Client: The target is a HEPN domain-containing protein from unclassified Roseateles: MSCRDLLRQAKEQEASPEAHHRLLAGRAYYACYHRCQDWEKTLPHLGSVRPETKGVHQELIDRLRRPHKSCSPDQVKRSKWLGARLIELRNLRARADYQLEDELTEDEAELQVEMAEAVFNRCDWDRSQPR

The starting minibinder is: MTKKQKRVLTQLFLIYGLIMDQIEMSIKKGGFSKSAINFISRAERLFLRILNKNIKSKKGQKEAIAIAIERYKKEKQ

Predicted complex (target, then binder):
């Protein structure tokens, strides 16, 4: 199942009870995590991970936010942007998983989907550029 | 600033960025497609819904909009 397929599945969920918003938040983040992981492979060198960082998700975010000096200015901007957006997508997913008393609204679910689309578009930019 | 207030300001910043980035892309492509116009309209409605549901005073709304715009400008540097 491709990264795009995961995002498509999240978007195809009906407008639904708050429980479905929670599932959508996690699936959209997961799709973006894997897409960014794939995009990172196009860079000349990987970014750096802070010494205190634990876990593969935070390691990816660290590398994206701390791109290697060999990256072009455009690669640096995209990499930092992607890392910042993964943090925001992860924040809603964390609320969905661990803060059950904190309601996830339909508006928040809509924003999660739109941010995930923006992440995919930014990763796909060179492929989708006109001419 | 409360956790909820910070969350709302971040959401407004993100949506503002989506709108502005779509406008920039459309100008570079030489015009606005139907899908681009529909996206901007949808994002504008989402922005206003979040703003109006979470910030009741007009003064607060103006401040929130200004903060979102300033944060977007700093990110684009």
């Amino acid at each position: 199942m491709s990264c795009r397929d995961l995002l498509r599945q999240a978007k195809e969920q009906e407008a639904s009870p708050e429980a479905h918003h929670r599932l959508l938040a996690g699936r959209a983040y997961y799709a973006c995590y894997h897409r960014c992981q794939d995009w990172e492979k196009t860079l000349p060198h990987l970014g750096s991970v802070r010494p205190e960082t634990k876990g593969v998700h935070q390691e990816l975010i660290d590398r994206l936010r701390r791109p290697h000096k060999s990256c072009s200015p455009d690669q640096v901007k995209r990499s930092k942007w992607l890392g910042a957006r993964l943090i925001e997508l992860r924040n809603l997913r964390a609320r969905a998983d661990y803060q059950l008393e904190d309601e996830l609204t339909e508006d928040e679910a809509e924003l999660q989907v739109e941010m995930a689309e923006a992440v995919f578009n930014r990763c796909d930019w060179d492929r989708s550029q006109p001419r | 600033m409360t956790k909820k207030q910070k969350r709302v300001l971040t959401q407004l910043f993100l949506i503002y960025g989506l709108i502005m980035d779509q406008i920039e892309m459309s100008i570079k492509k030489g015009g606005f497609s139907k899908s681009a116009i529909n996206f901007i309209s949808r994002a504008e409605r989402l922005f206003l819904r979040i703003l109006n549901k979470n910030i009741k005073s007009k003064k607060g709304q103006k401040e929130a909009i200004a903060i979102a715009i300033e944060r977007y400008k700093k990110e684009k540097q």

Consultant: All structures and outcomes here are predicted by a model, not measured, and real binding may differ.

Client: What does Gly17Arg, in the binder's first helix, do?

Consultant: The modelled interface improves. Glycine has no stable contact, whereas arginine forms a salt bridge with target Glu88, which probably outweighs the nearby positive charge of target Arg85. Binder Leu14 loses some packing, but Asp21, Met25 and Lys29 gain contacts with target Trp81, Arg122 and Trp125, respectively. Arg17 is carried forward.

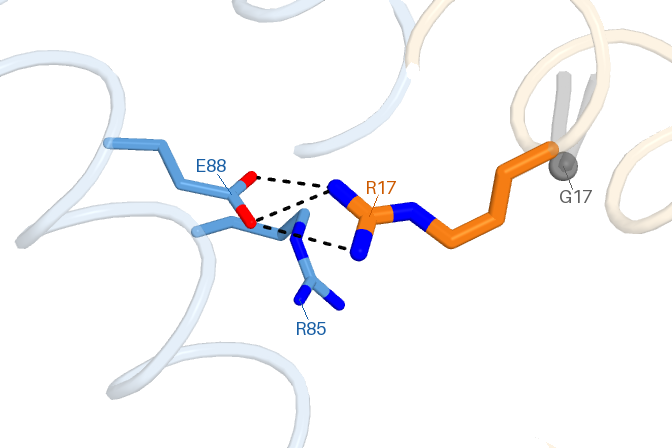
Gly17Arg, with the old residue gray, the new one orange, and target Arg85 and Glu88 blue. Throughout, dashed lines are the polar contacts of just the one model drawn; the text goes by what most predictions agree on, which may be fewer bonds.

Client: And Arg7Thr, earlier in that helix?

Consultant: The interface deteriorates sharply against the best design so far. Arg7 lies against target Arg95 and pairs with target Asp102, which threonine is probably unable to reach. That is an inference, since the mutant cannot be placed reliably. Arg7 stays.

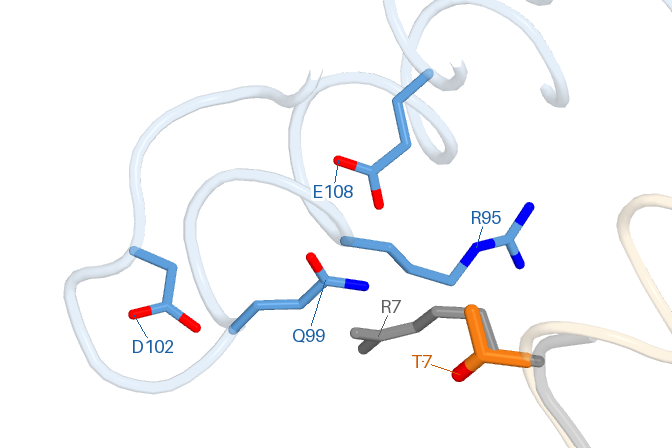
Arg7Thr, with target Arg95, Gln99, Asp102 and Glu108.

Client: What about Arg7Asp and Arg17Glu, with Leu46Ile in the second helix?

Consultant: A large deterioration follows, and none is kept. The arginines pair with target Asp102 and Glu88, so acids there would plausibly be repelled. Leu46 rests on target Asp107, Glu110 and Leu111. The mutant's placement is uncertain, and no single substitution can be blamed.

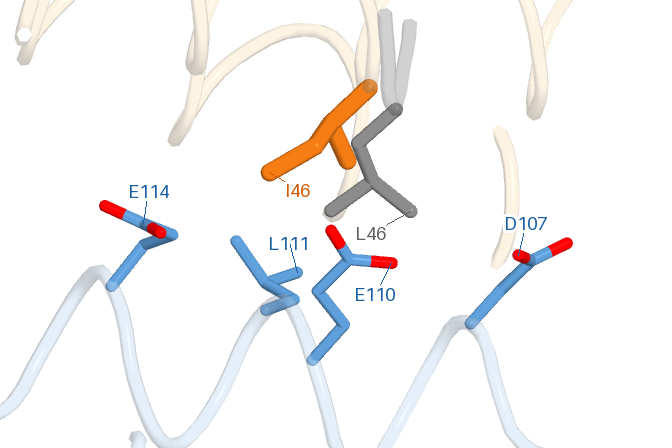
Leu46Ile, with target Asp107, Glu110, Leu111 and Glu114.

Client: How does Gln11Met fare, in the first helix?

Consultant: It greatly improves the modelled interface and is kept. Glutamine hydrogen-bonds to target Glu108 and touches Leu111. Methionine gives up that bond but fits against target Asp107, Glu108 and Leu111, suggesting that this patch, though acidic, suits a flexible nonpolar chain. Binder Lys28 also gains a salt bridge to target Asp74.

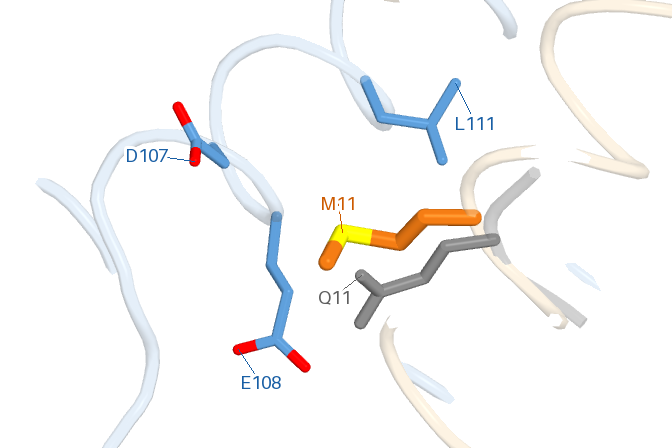
Gln11Met, with target Asp107, Glu108 and Leu111.

Client: What happens with Lys3Glu, near the binder's amino terminus?

Consultant: The interface deteriorates. Lysine forms a salt bridge with target Asp102, while glutamate finds no lasting partner. Losing that attraction is the likely cost, so Lys3 remains.

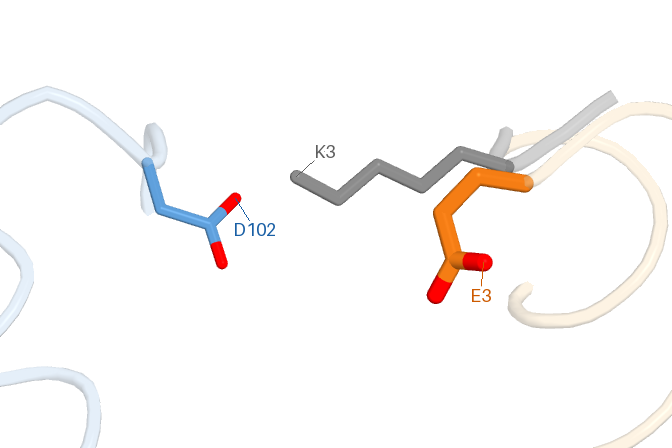
Lys3Glu, with target Asp102.

Client: And Arg42Lys, in the second helix?

Consultant: This mutant's interface deteriorates too, so Arg42 stays. Both side chains lie against target Glu114 and pair with its charge, and lysine even adds a bridge to Glu117. Binder Phe39 loses its contact with Glu114, however, which may matter more than the extra bridge.

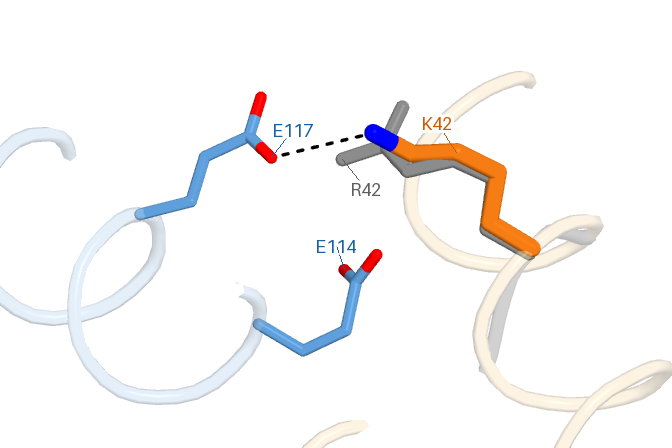
Arg42Lys, with target Glu114 and Glu117.

Client: What about its neighbor, Ala43Leu?

Consultant: The modelled interface improves, and Leu43 joins the design. Alanine makes no consistent contact, but leucine reaches target Glu114, while binder Arg42 stops packing there. The larger side chain probably covers the glutamate's hydrocarbon portion well.

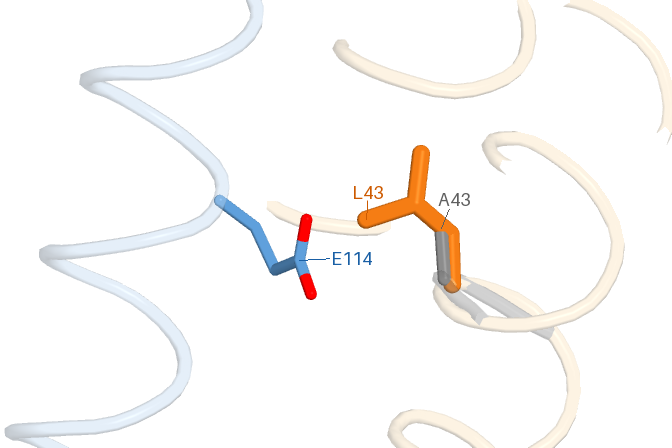
Ala43Leu, with target Glu114.

Client: What does Asn38Glu do in the same helix?

Consultant: The interface is essentially unchanged. Neither residue engages the target, and the substitution is set aside.

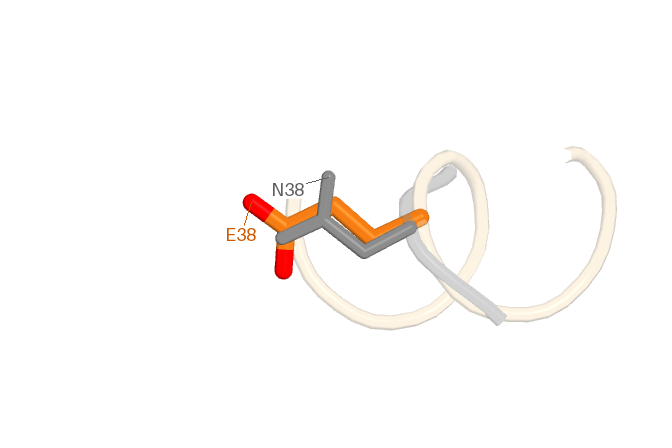
Asn38Glu, with no target residue close enough to draw.

Client: And Gln22Lys, in the first helix?

Consultant: It brings a severe deterioration, so Gln22 stays. Either residue only grazes target Asn121, which explains little. Elsewhere, binder Glu24 loses its bridge to target Lys77, and Lys28 and Lys29 lose contacts with target Trp125. The added charge may unsettle this end of the helix.

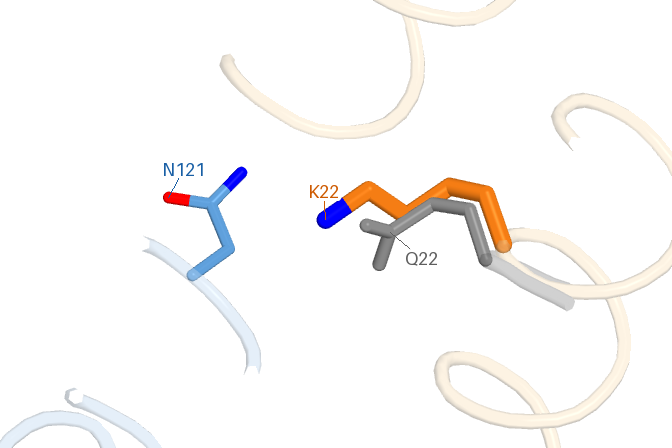
Gln22Lys, with target Asn121.

Client: How do Ser35Asp and Asn38Glu do together, in the second helix?

Consultant: The interface improves, and both are kept. Neither position holds a target contact before or after. Binder Arg7 gains a hydrogen bond to the backbone of target Glu103 and a bridge to Glu108, while binder Glu24 loses its bridge. Since Asn38Glu alone changes little, Asp35 or the pairing seems responsible, by an unclear mechanism.

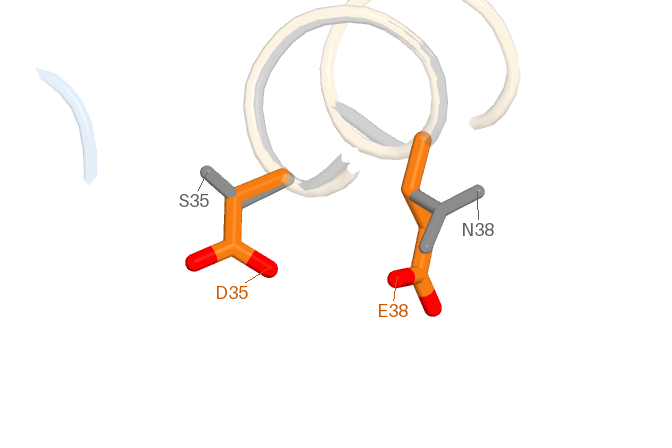
Ser35Asp and Asn38Glu, with no target residue near enough to show.

Client: What about Arg45Lys, further along that helix?

Consultant: The modelled interface holds level. Neither side chain settles on the target, and although binder Glu24 regains its bridge to target Lys77, Arg45 is retained.

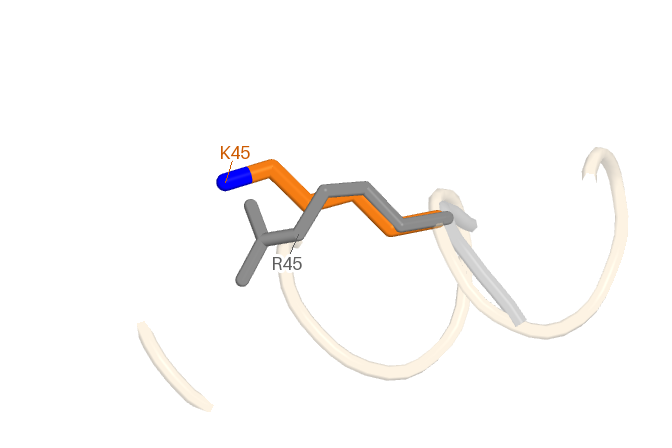
Arg45Lys, with no target residue within drawing range.

Client: Suppose Leu14Lys in the first helix is combined with Glu44Ile and Ile50Val in the second?

Consultant: Together they improve the interface, and all are carried forward. Lys14 keeps leucine's contacts with target Leu111 and Met115 and also lies against Glu88, plausibly because a long chain with a positive tip suits this border between nonpolar and acidic surface. Position 44 stays off the target, and valine touches target Asp107 as isoleucine does. Binder Glu24 recovers its bridge, while Arg7 loses its recent gains. Credit cannot be assigned to any one substitution.

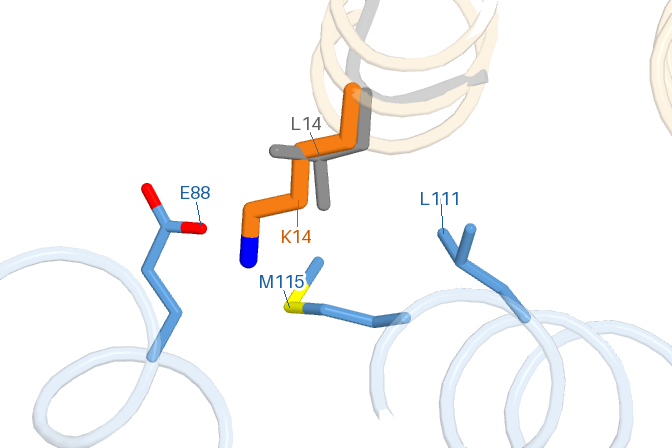
Leu14Lys, with target Glu88, Leu111 and Met115.

Client: And Glu75Gln, in the third helix?

Consultant: There is no appreciable change. In the best design so far, Glu75 only brushes target Arg85, so little seems lost when glutamine makes no stable contact. Glu75 stays.

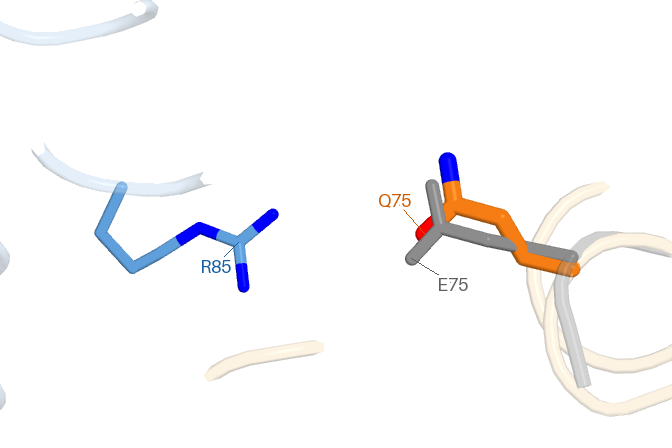
Glu75Gln, with target Arg85.

Client: What of Asp21Tyr in the first helix, with Leu43Phe and Leu46Ala in the second?

Consultant: The modelled interface deteriorates greatly, and the set is dropped. Tyrosine trades aspartate's hydrogen bond to target Trp81 for packing against Trp81 and Arg122. Phe43 still meets target Glu114, but Ala46 loses leucine's hold on Glu110 and Leu111. Binder Lys14, Lys28 and Phe39 also shed contacts. The lost bond, added bulk or missing leucine could each contribute.

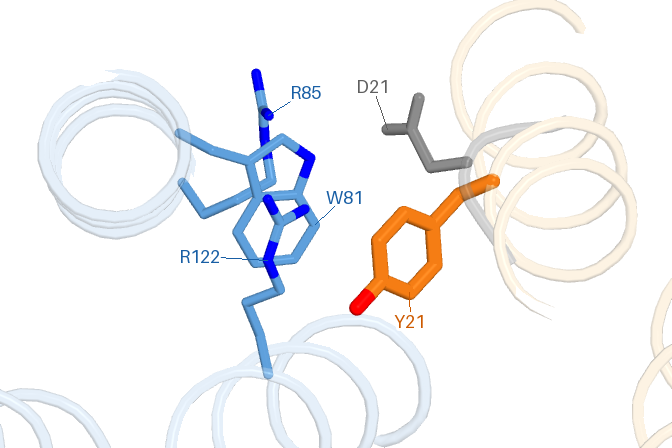
Asp21Tyr, with target Trp81, Arg85 and Arg122.

Client: How about Gly30Thr, in the loop after the first helix, with Leu46Phe?

Consultant: The interface comes out much the same, and neither is adopted. Position 30 remains out of contact. Phenylalanine keeps leucine's partners and adds target Asp107 and Glu114, but binder Lys14, Ile15 and Phe39 lose packing, so the ring may gain at its neighbors' expense.

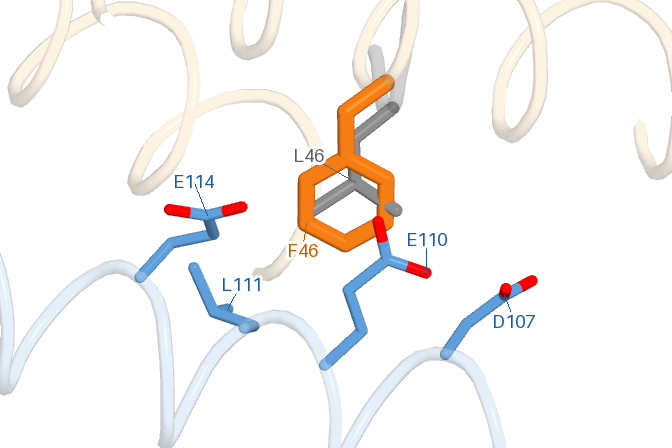
Leu46Phe, with target Asp107, Glu110, Leu111 and Glu114.

Client: And Ser41Glu in the second helix, with Gly60Asp in the third?

Consultant: They leave the modelled interface about where it is. Neither position engages the target before or after, and neither substitution is kept.

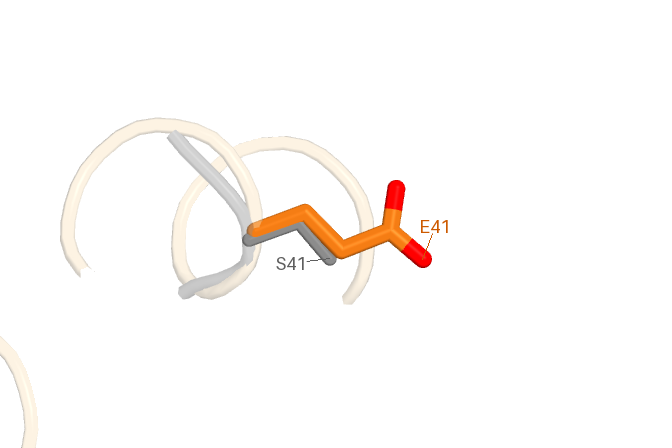
Ser41Glu, with no target residue close enough to appear.

Client: Which design is best overall?

Consultant: The one carrying Gln11Met, Leu14Lys, Gly17Arg, Ser35Asp, Asn38Glu, Ala43Leu, Glu44Ile and Ile50Val. Its interface is confidently predicted and greatly improved over the start: MTKKQKRVLTMLFKIYRLIMDQIEMSIKKGGFSKDAIEFISRLIRLFLRVLNKNIKSKKGQKEAIAIAIERYKKEKQ

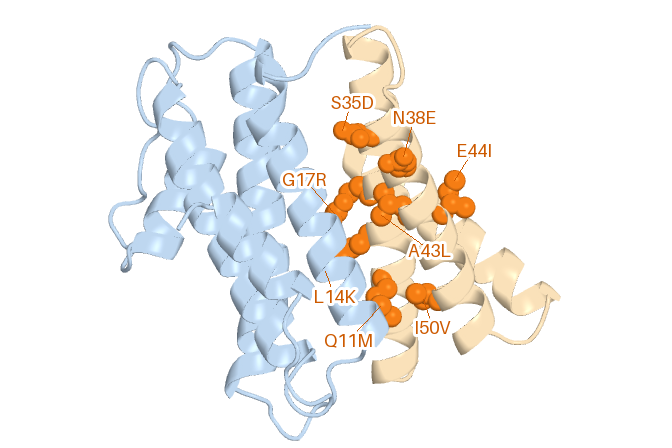
The whole final complex, with the target pale blue, the binder pale orange and side chains that differ from the start as orange spheres.

Client: So what does this target want from a binder?

Consultant: The predictions favor nonpolar packing ringed by positive charges, supplied mainly by the first two helices. Binder Met11, Ile15, Leu18, Leu46 and the long chain of Lys14 cover the patch around target Leu111 and Met115, while Phe39 and Leu43 cover target Glu114. Methionine at 11 and leucine at 43 each help as single substitutions.

Around that core, the predictions favor basic side chains facing the target's acids: binder Lys3 and Arg7 at Asp102, Arg17 at Glu88, Arg42 at Glu114, and Arg49 and Lys53 at Asp107. Further along the first helix, binder Asp21 hydrogen-bonds to target Trp81, and Met25, Lys28 and Lys29 gather around target Trp125.

They disfavor glutamate at 3, threonine at 7, and lysine at 22 or 42, so positive charge needs the proper place and shape. Acids at 7 and 17, aromatics at 21 and 43, and alanine or isoleucine at 46 are suspect, though only from combined mutants. Extra contacts alone do not ensure a better modelled interface, especially when existing packing is lost.